The starting design was a 71-residue helical minibinder that lay with its second and third helices against its target, the AIR synthase related, N-terminal domain protein from Mycobacteriales. All structures and effects on binding described here were computed and should be read as plausible estimates, not measurements.

Target sequence: MSSGEPGPTLRQLGEFGMIDRLLAGRRQPPTTALGPGDDAAVVLTGDGRTVISTDMLVQGRHFRLDWSTPEDVGRKAVAQNAADIEAMGAAPTAFVVGLGAPPETLAARVSEFADAMWDEAGQIGAGIVGGDLVNCPQWVVAVTVLGDLAGVRRCCEQEPARAR

Starting binder sequence: GVDPEALAEVLAGPGVQYLIAWHLRVIARHLRRHPDAFEDPGALADLIRMIRQARDDLAEIYRQHRRRKAQ

This is the structural model for those sequences.
């Protein structure tokens, strides 16, 4: 973050401008057949079942931005939703993220949040496959996570019988 | 009350362990910024609220785990 010039706000970039900025250069796991960038994504399942969970983090209730940075919030959002899926016995595969934030929010702060979410999701082998950005008086983070209960085809990695 | 076996299963999860560490980092940063946190009413109130957030996050995950085992 530059101390000299703060950069554009969400109002200045607009929703689509900000979303394009957030998606640039991101990687997806093999379970993502169609990634983000349009109205929907396509995620593969291992056995035709998907565990789904949704949670919200609300500024003032689940975090405060005078205590935490946008990076901190992004890391919490992934960790909390991964924990929900793991409690079900599943491994996370995909996240869909809605962010509400004030229109005067600097784009750099939203990038800090998104970079952290992408980094955390990638470390656990999952991808951020979609989301939305809307105006809101405070930060609201809505996350939906998908997970696998059974091994995906990678667990069936052509396990020919071992010699013997 | 709390079922120790169910709690142990929850605490063994990597996401839960990361979440605990996350909360400890927030608290630690607060204490570094406010060395008088136990004397200053505002800083103390914030510390208590941070601890409550940690409790509430963990309690929710525990309750979700218990509901699934009961089914």
């Amino acid at each position: 973050m530059s101390s000299g010039e703060p950069g554009p706000t969400l109002r200045q970039l607009g929703e689509f401008g900000m979303i394009d900025r957030l998606l640039a250069g991101r990687r997806q796991p093999p379970t993502t057949a169609l990634g983000p960038g349009d109205d929907a994504a396509v995620v593969l399942t291992g056995d035709g079942r998907t565990v789904i969970s949704t949670d919200m983090l609300v500024q003032g209730r689940h975090f405060r931005l005078d205590w935490s940075t946008p990076e901190d919030v992004g890391r919490k959002a992934v960790a909390q939703n991964a924990a929900d899926i793991e409690a079900m016995g599943a491994a996370p595969t995909a996240f869909v993220v809605g962010l509400g934030a004030p229109p005067e929010t600097l784009a750099a702060r939203v990038s800090e949040f998104a970079d952290a979410m992408w980094d955390e999701a990638g470390q656990i082998g999952a991808g951020i496959v979609g989301g939305d950005l809307v105006n809101c008086p405070q930060w609201v983070v809505a996350v939906t996570v998908l997970g696998d209960l059974a091994g995906v085809r990678r667990c069936c990695e052509q396990e020919p019988a071992r010699a013997r | 009350g709390v079922d120790p076996e169910a709690l142990a299963e929850v605490l063994a999860g990597p996401g839960v362990q990361y979440l605990i560490a996350w909360h400890l980092r927030v608290i630690a940063r607060h204490l570094r910024r406010h060395p008088d946190a136990f004397e200053d009413p505002g800083a103390l109130a914030d510390l208590i609220r941070m601890i409550r957030q940690a409790r509430d996050d963990l309690a929710e995950i525990y309750r979700q785990h218990r509901r699934r085992k009961a089914q």

On helix 2 of the binder, P14 rested against target E86, G15 made a backbone hydrogen bond to the same glutamate, and L19 lay against target K76. Binder W22 covered target D72 and K76, and R29 formed a salt bridge with target D72. On helix 3, D46, R49 and M50 gathered around target W67, D57 paired with target K76, and R68 reached target M88. Each trial was made from, and compared with, the best design so far, termed the template. All replacements refer to binder positions.

In trial 1, M50I appeared to hurt predicted binding, and the starting design remained the template. The methionine in helix 3 had rested against W67 in a target loop. The variant could not be placed reliably on the target, so its contacts were unknown, but a shorter, β-branched isoleucine may fit the indole ring less readily than a flexible methionine.

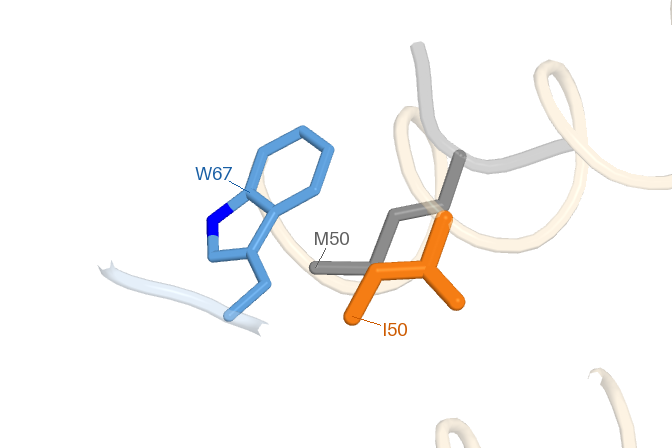
M50I beside target W67, with the old side chain in gray, the new one in orange and the target residue in blue. Throughout, dashed lines are the polar contacts of just the one model drawn; the text goes by what most predictions agree on, which may be fewer bonds.

In trial 2, Y18L greatly tightened the binder's modelled grip, and the variant became the template. The tyrosine in helix 2 had only grazed target A79 and E120, whereas leucine settled against E120, Q123 and I124 on a target helix. A compact aliphatic side chain probably suited the nonpolar parts of these residues better than a long phenol. Elsewhere, binder V16 gained a backbone hydrogen bond to target E86 and W22 met target R75, while D46 and Q53 lost contacts with target R61, H62 and R64.

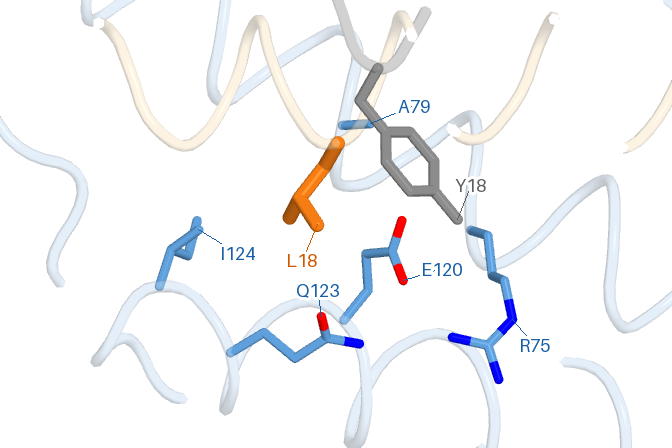
Y18L with target R75, A79, E120, Q123 and I124.

In trial 3, L18N+L19V+R49Y was expected to bind far more weakly than the template and was dropped. Binder L18 had lain against target E120, Q123 and I124, L19 against target K76, A79 and Q80, and R49 against target W67. No dependable binding arrangement emerged for the variant. Making one leucine polar and shortening the other plausibly eroded the hydrophobic face of helix 2, although the three effects could not be separated.

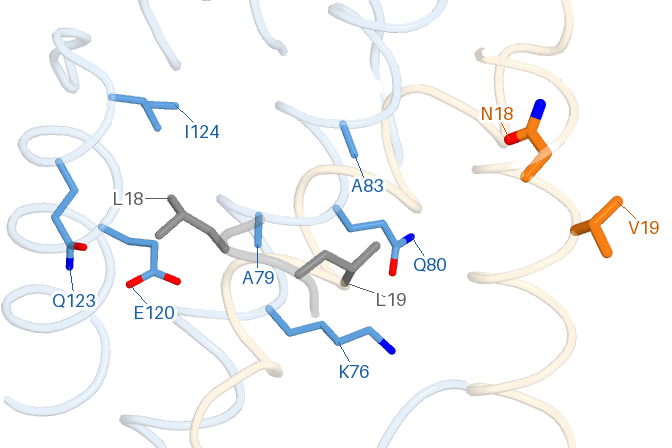
L18N and L19V, overlaid on the template's pose, with target K76, A79, Q80, A83, E120, Q123 and I124.

In trial 4, L19G was predicted to leave the binder much less able to bind, and L19 was retained. Glycine removed the side chain that had covered target K76, A79 and Q80, and the variant's position became uncertain. Both the lost nonpolar surface and the poor helix propensity of glycine could have contributed.

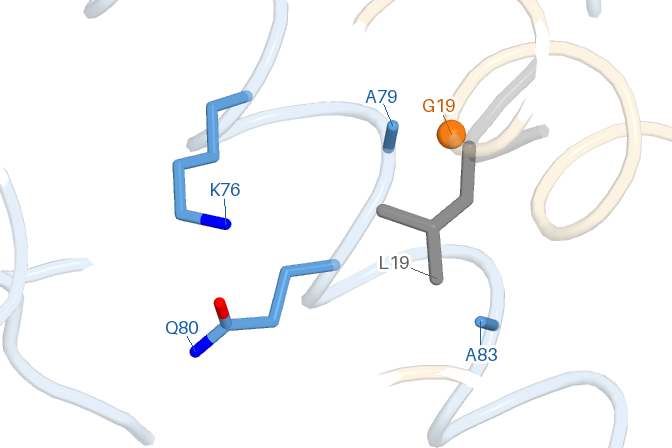
L19G with target K76, A79, Q80 and A83.

In trial 5, H23Y+Q64I+R68Y raised the computed affinity, and all three replacements entered the template. On helix 2, H23 had only brushed target K76, while Y23 lay against that lysine and hydrogen-bonded to it. On helix 3, Q64 had contacted target A87 and M88, and I64 kept the alanine contact. Binder Y68 gave up the arginine's hydrogen bond to the backbone of target A87 but stayed against target M88 and reached target R154 and C156. Better nonpolar packing by helix 3 was one possible cause, but this trial isolated no single replacement.

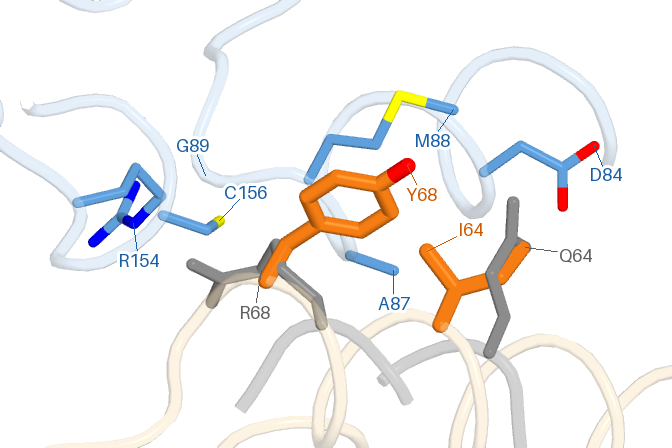
R68Y and Q64I with target D84, A87, M88, G89, R154 and C156.

When P14K+H65I+K69S was introduced in trial 6, the modelled complex was weaker, and the template was unchanged. Binder P14 had lightly touched target E86 and I124, whereas K14 made a backbone hydrogen bond to the former and leaned on the latter. Binder I65 contacted target A87 as the histidine had, and S69, like the lysine, only skimmed target R154. The decline may have reflected losses along helix 2, where V16 gave up its hydrogen bond to target E86 and L18 left target I124.

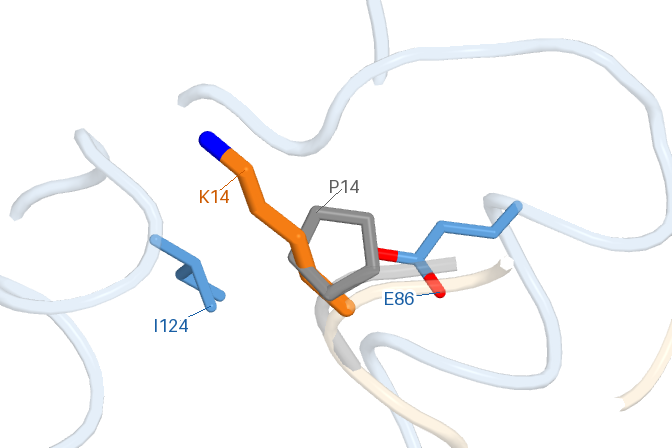
P14K with target E86 and I124.

In trial 7, G15F appeared to damage predicted binding severely and was rejected. Phenylalanine kept the glycine's backbone hydrogen bond to target E86 and added packing against target A82, A83, E86, P92 and I124. However, binder V16 lost its contacts with target A83 and E86, and L18 lost target E120. The ring probably acted as a wedge where helix 2 needed to lie close to the target.

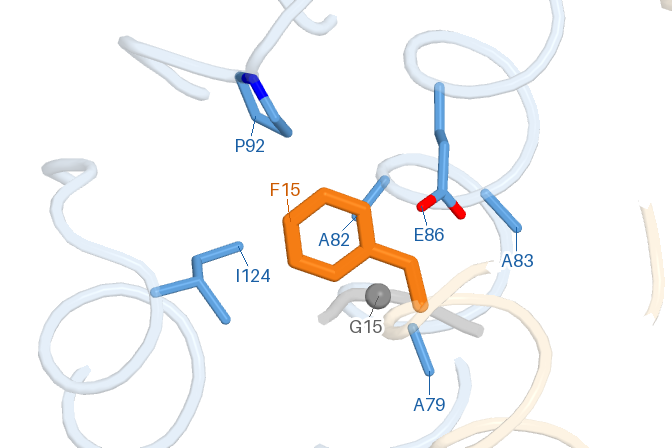
G15F with target A79, A82, A83, E86, P92 and I124.

In trial 8, G13M tightened the predicted grip on the target and was carried forward. In the loop preceding helix 2, glycine had made only marginal contact with target E86. Methionine lay across target E86 and A87, with no other contacts changing. Its flexible, nonpolar side chain presumably buried additional surface without displacing its neighbors.

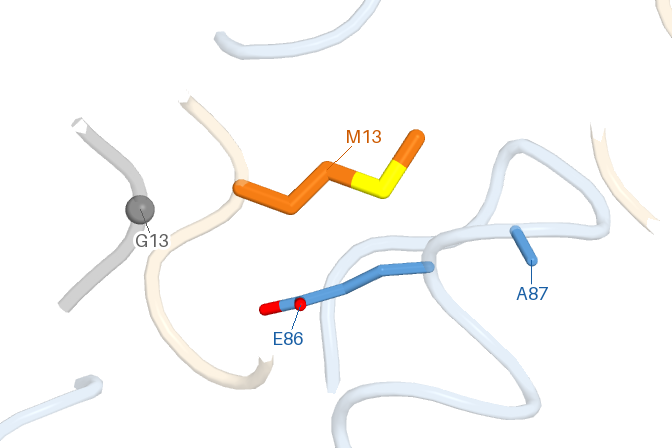
G13M with target E86 and A87.

In trial 9, the reversion Y23H was expected to bind on par with the template, which kept Y23. Histidine lost the tyrosine's hydrogen bond and close packing with target K76, while helix 3 picked up contacts with target D84, A87 and G89. Either those contacts compensated or the hydrogen bond was worth little, suggesting that H23Y was not the main source of the gain in trial 5.

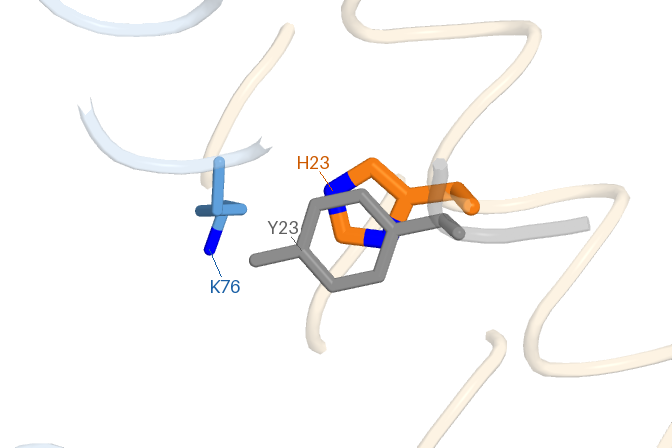
Y23H beside target K76.

In trial 10, G15N was computed to leave the binder far less able to bind, so the glycine stayed. Asparagine preserved the backbone hydrogen bond to target E86, added another through its side chain, and touched target A82 and A83. Yet binder V16 again lost target A83, and L18 lost target E120 and I124. Since polar and aromatic side chains disturbed the same neighbors, the likely constraint at binder position 15 was space.

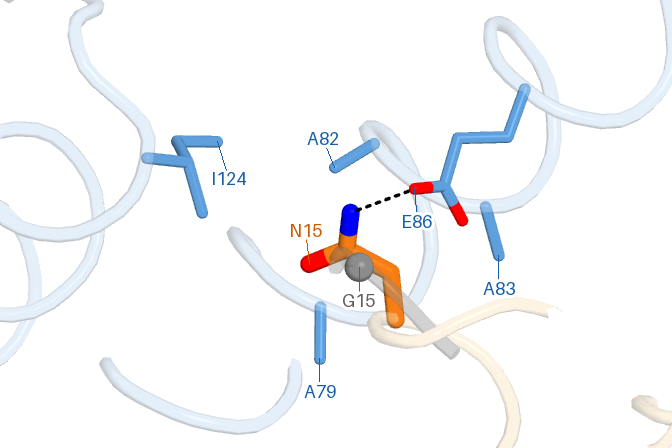
G15N with target A79, A82, A83, E86 and I124.

In trial 11, D57E left the predicted affinity level and was not adopted. Both aspartate and glutamate formed a salt bridge from helix 3 to target K76. The flexible lysine could apparently pair with a carboxylate at either length.

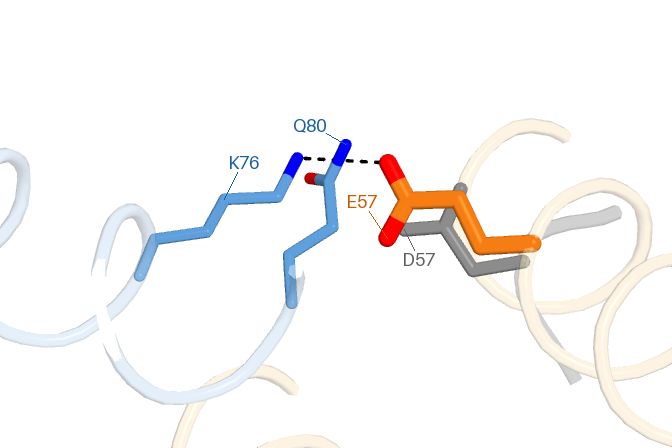
D57E with target K76 and Q80.

When E5H+V16K+Y23H was introduced in trial 12, the predicted complex was much weaker, and the variant was discarded. It had no trustworthy placement from which to read contacts. In the template, E5 on helix 1 had no persistent target contact, V16 sat against target A83, and Y23 bonded to target K76. Because Y23H alone had been neutral, suspicion fell on V16K, which put a long, charged side chain opposite a small nonpolar one, although it was not tested alone.

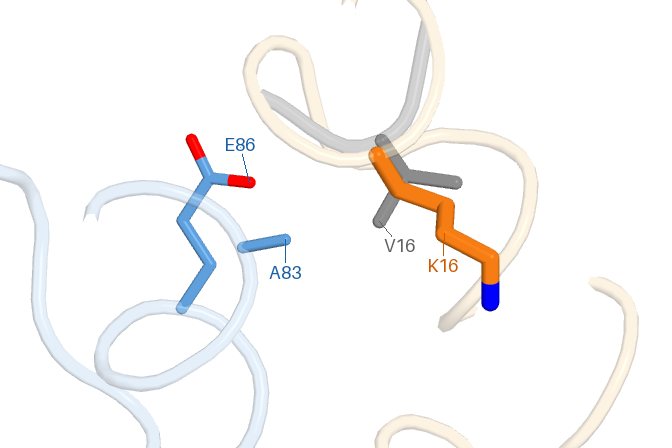
V16K with target A83 and E86.

In trial 13, E5Y+W22Y+R29N seemed not to matter for predicted binding, and the template stood. Binder position 5 remained out of steady contact. Y22 still covered target D72 and K76, but lost target R75 and hydrogen-bonded to target S68 in place of the D72 backbone. Binder N29 lost the arginine's salt bridge to target D72, while R25 acquired one and D46 paired with target R64. These new pairings may have offset the losses, which included some packing by binder L18, L19 and Y23.

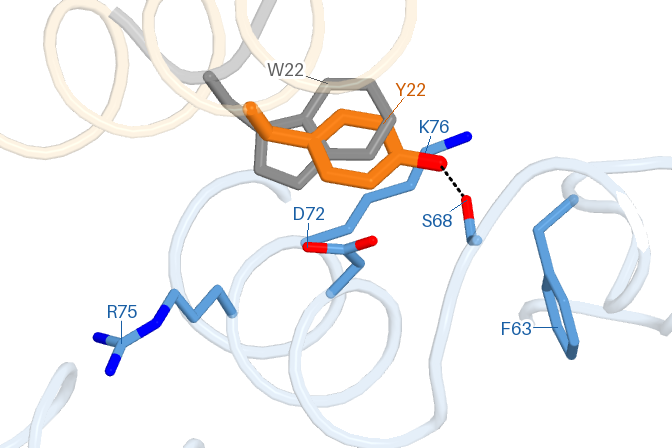
W22Y with target F63, S68, D72, R75 and K76.

In trial 14, A12Y neither tightened nor loosened the modelled grip and was not kept. Neither alanine nor tyrosine at this helix 1 position engaged the target consistently, so the larger ring presumably had nothing to add.

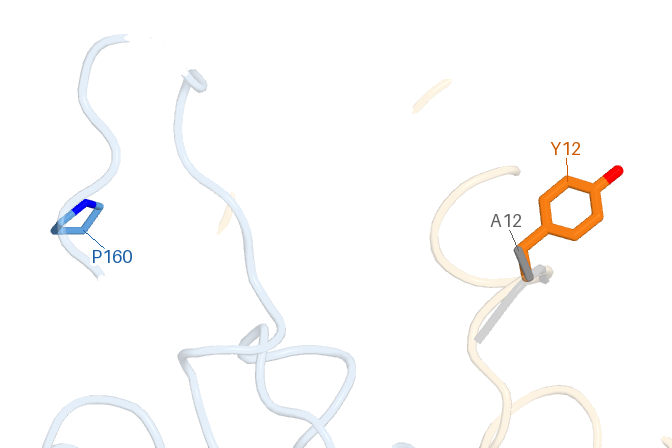
A12Y with target P160.

In trial 15, the A8I variant was expected to bind about as well as the template, which retained A8. This helix 1 position also lacked a stable target contact before and after, and extra hydrophobic bulk away from the interface appeared to offer no benefit.

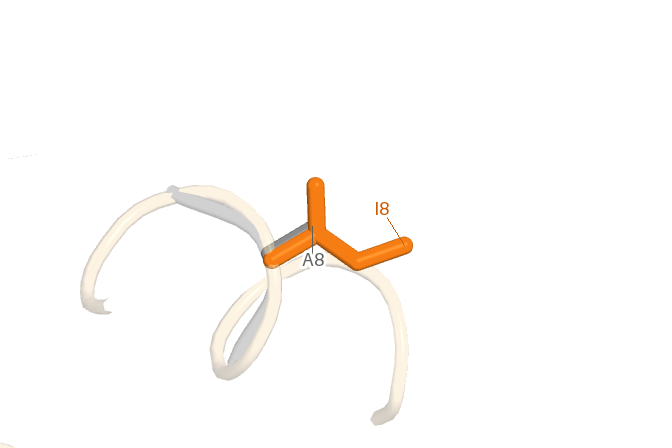
A8I, with the template overlaid on the variant's pose and no target residue near enough to be drawn.

In trial 16, R49N was predicted to leave the binder about as able to bind as before and was set aside. The arginine on helix 3 by then made only glancing contact with target W67, and asparagine made no lasting contact. There was probably little interaction to lose.

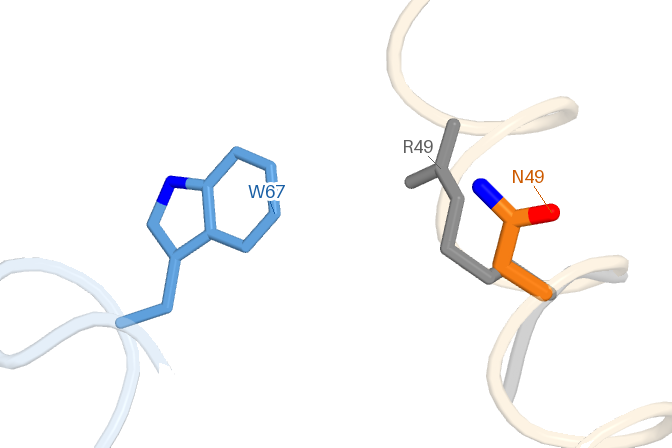
R49N with target W67.

In trial 17, P14N lowered the computed affinity, and the proline was kept. Asparagine replaced light contacts with target E86 and I124 by a backbone hydrogen bond to the glutamate. However, binder V16, L18 and L19 lost their packing against target A83, I124 and Q80, respectively. As in trial 6, removal of the proline coincided with a new hydrogen bond but poorer packing, suggesting that its rigidity helped seat the start of helix 2.

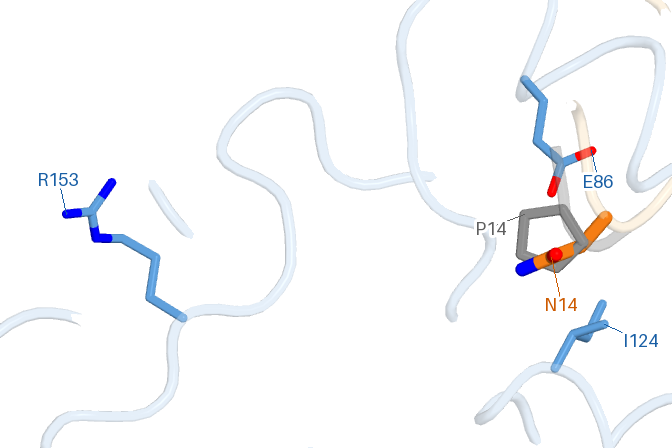
P14N with target E86, I124 and R153.

When I64A was introduced in trial 18, the modelled complex was about as tight as before, and the template kept I64. Isoleucine had rested on target A87, whereas alanine scarcely reached target A87 and M88. Binder H65 gained a hydrogen bond to the backbone of target A87, and Y68 met target G89. Bulk at binder position 64 thus seemed dispensable. Together with trial 9, this pointed to R68Y as the likeliest contributor in trial 5, though no variant isolated it.

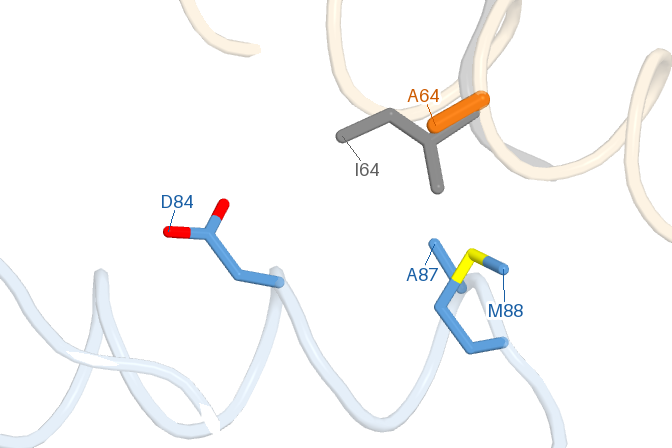
I64A with target D84, A87 and M88.

The best design overall was the template established in trial 8, which carried G13M+Y18L+H23Y+Q64I+R68Y. It was predicted to bind far better than the starting design, and its interface was modelled with confidence.

Final binder sequence: GVDPEALAEVLAMPGVQLLIAWYLRVIARHLRRHPDAFEDPGALADLIRMIRQARDDLAEIYRIHRRYKAQ

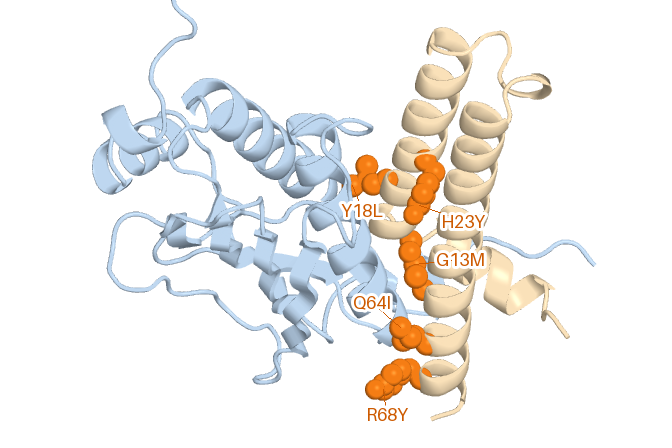
The whole final complex, with the target in pale blue, the binder in pale orange and the side chains that differ from the start as orange spheres.

Taken together, the predictions favored a binder whose second helix lay close against the helical target surface spanning D72 to M88 and E120 to I124. The preferred binder residues were proline at 14, glycine at 15, probably a small nonpolar residue such as valine at 16, and leucines at 18 and 19, with methionine at 13 extending the interface over target E86 and A87. Around this core, the favored designs had an aromatic residue at binder position 22, an arginine paired with target D72, either acidic residue at 57 facing target K76, and tyrosine at 68 against target M88. Binder positions 5, 8, 12, 23, 49 and 64 tolerated change. The predictions argued against adding a side chain at 15, removing the one at 19, replacing P14 or putting isoleucine at 50, and less directly against charge at 16 or a small polar residue at 18. Extra contacts and hydrogen bonds brought no predicted gain when they came at the expense of packing by binder V16, L18 and L19.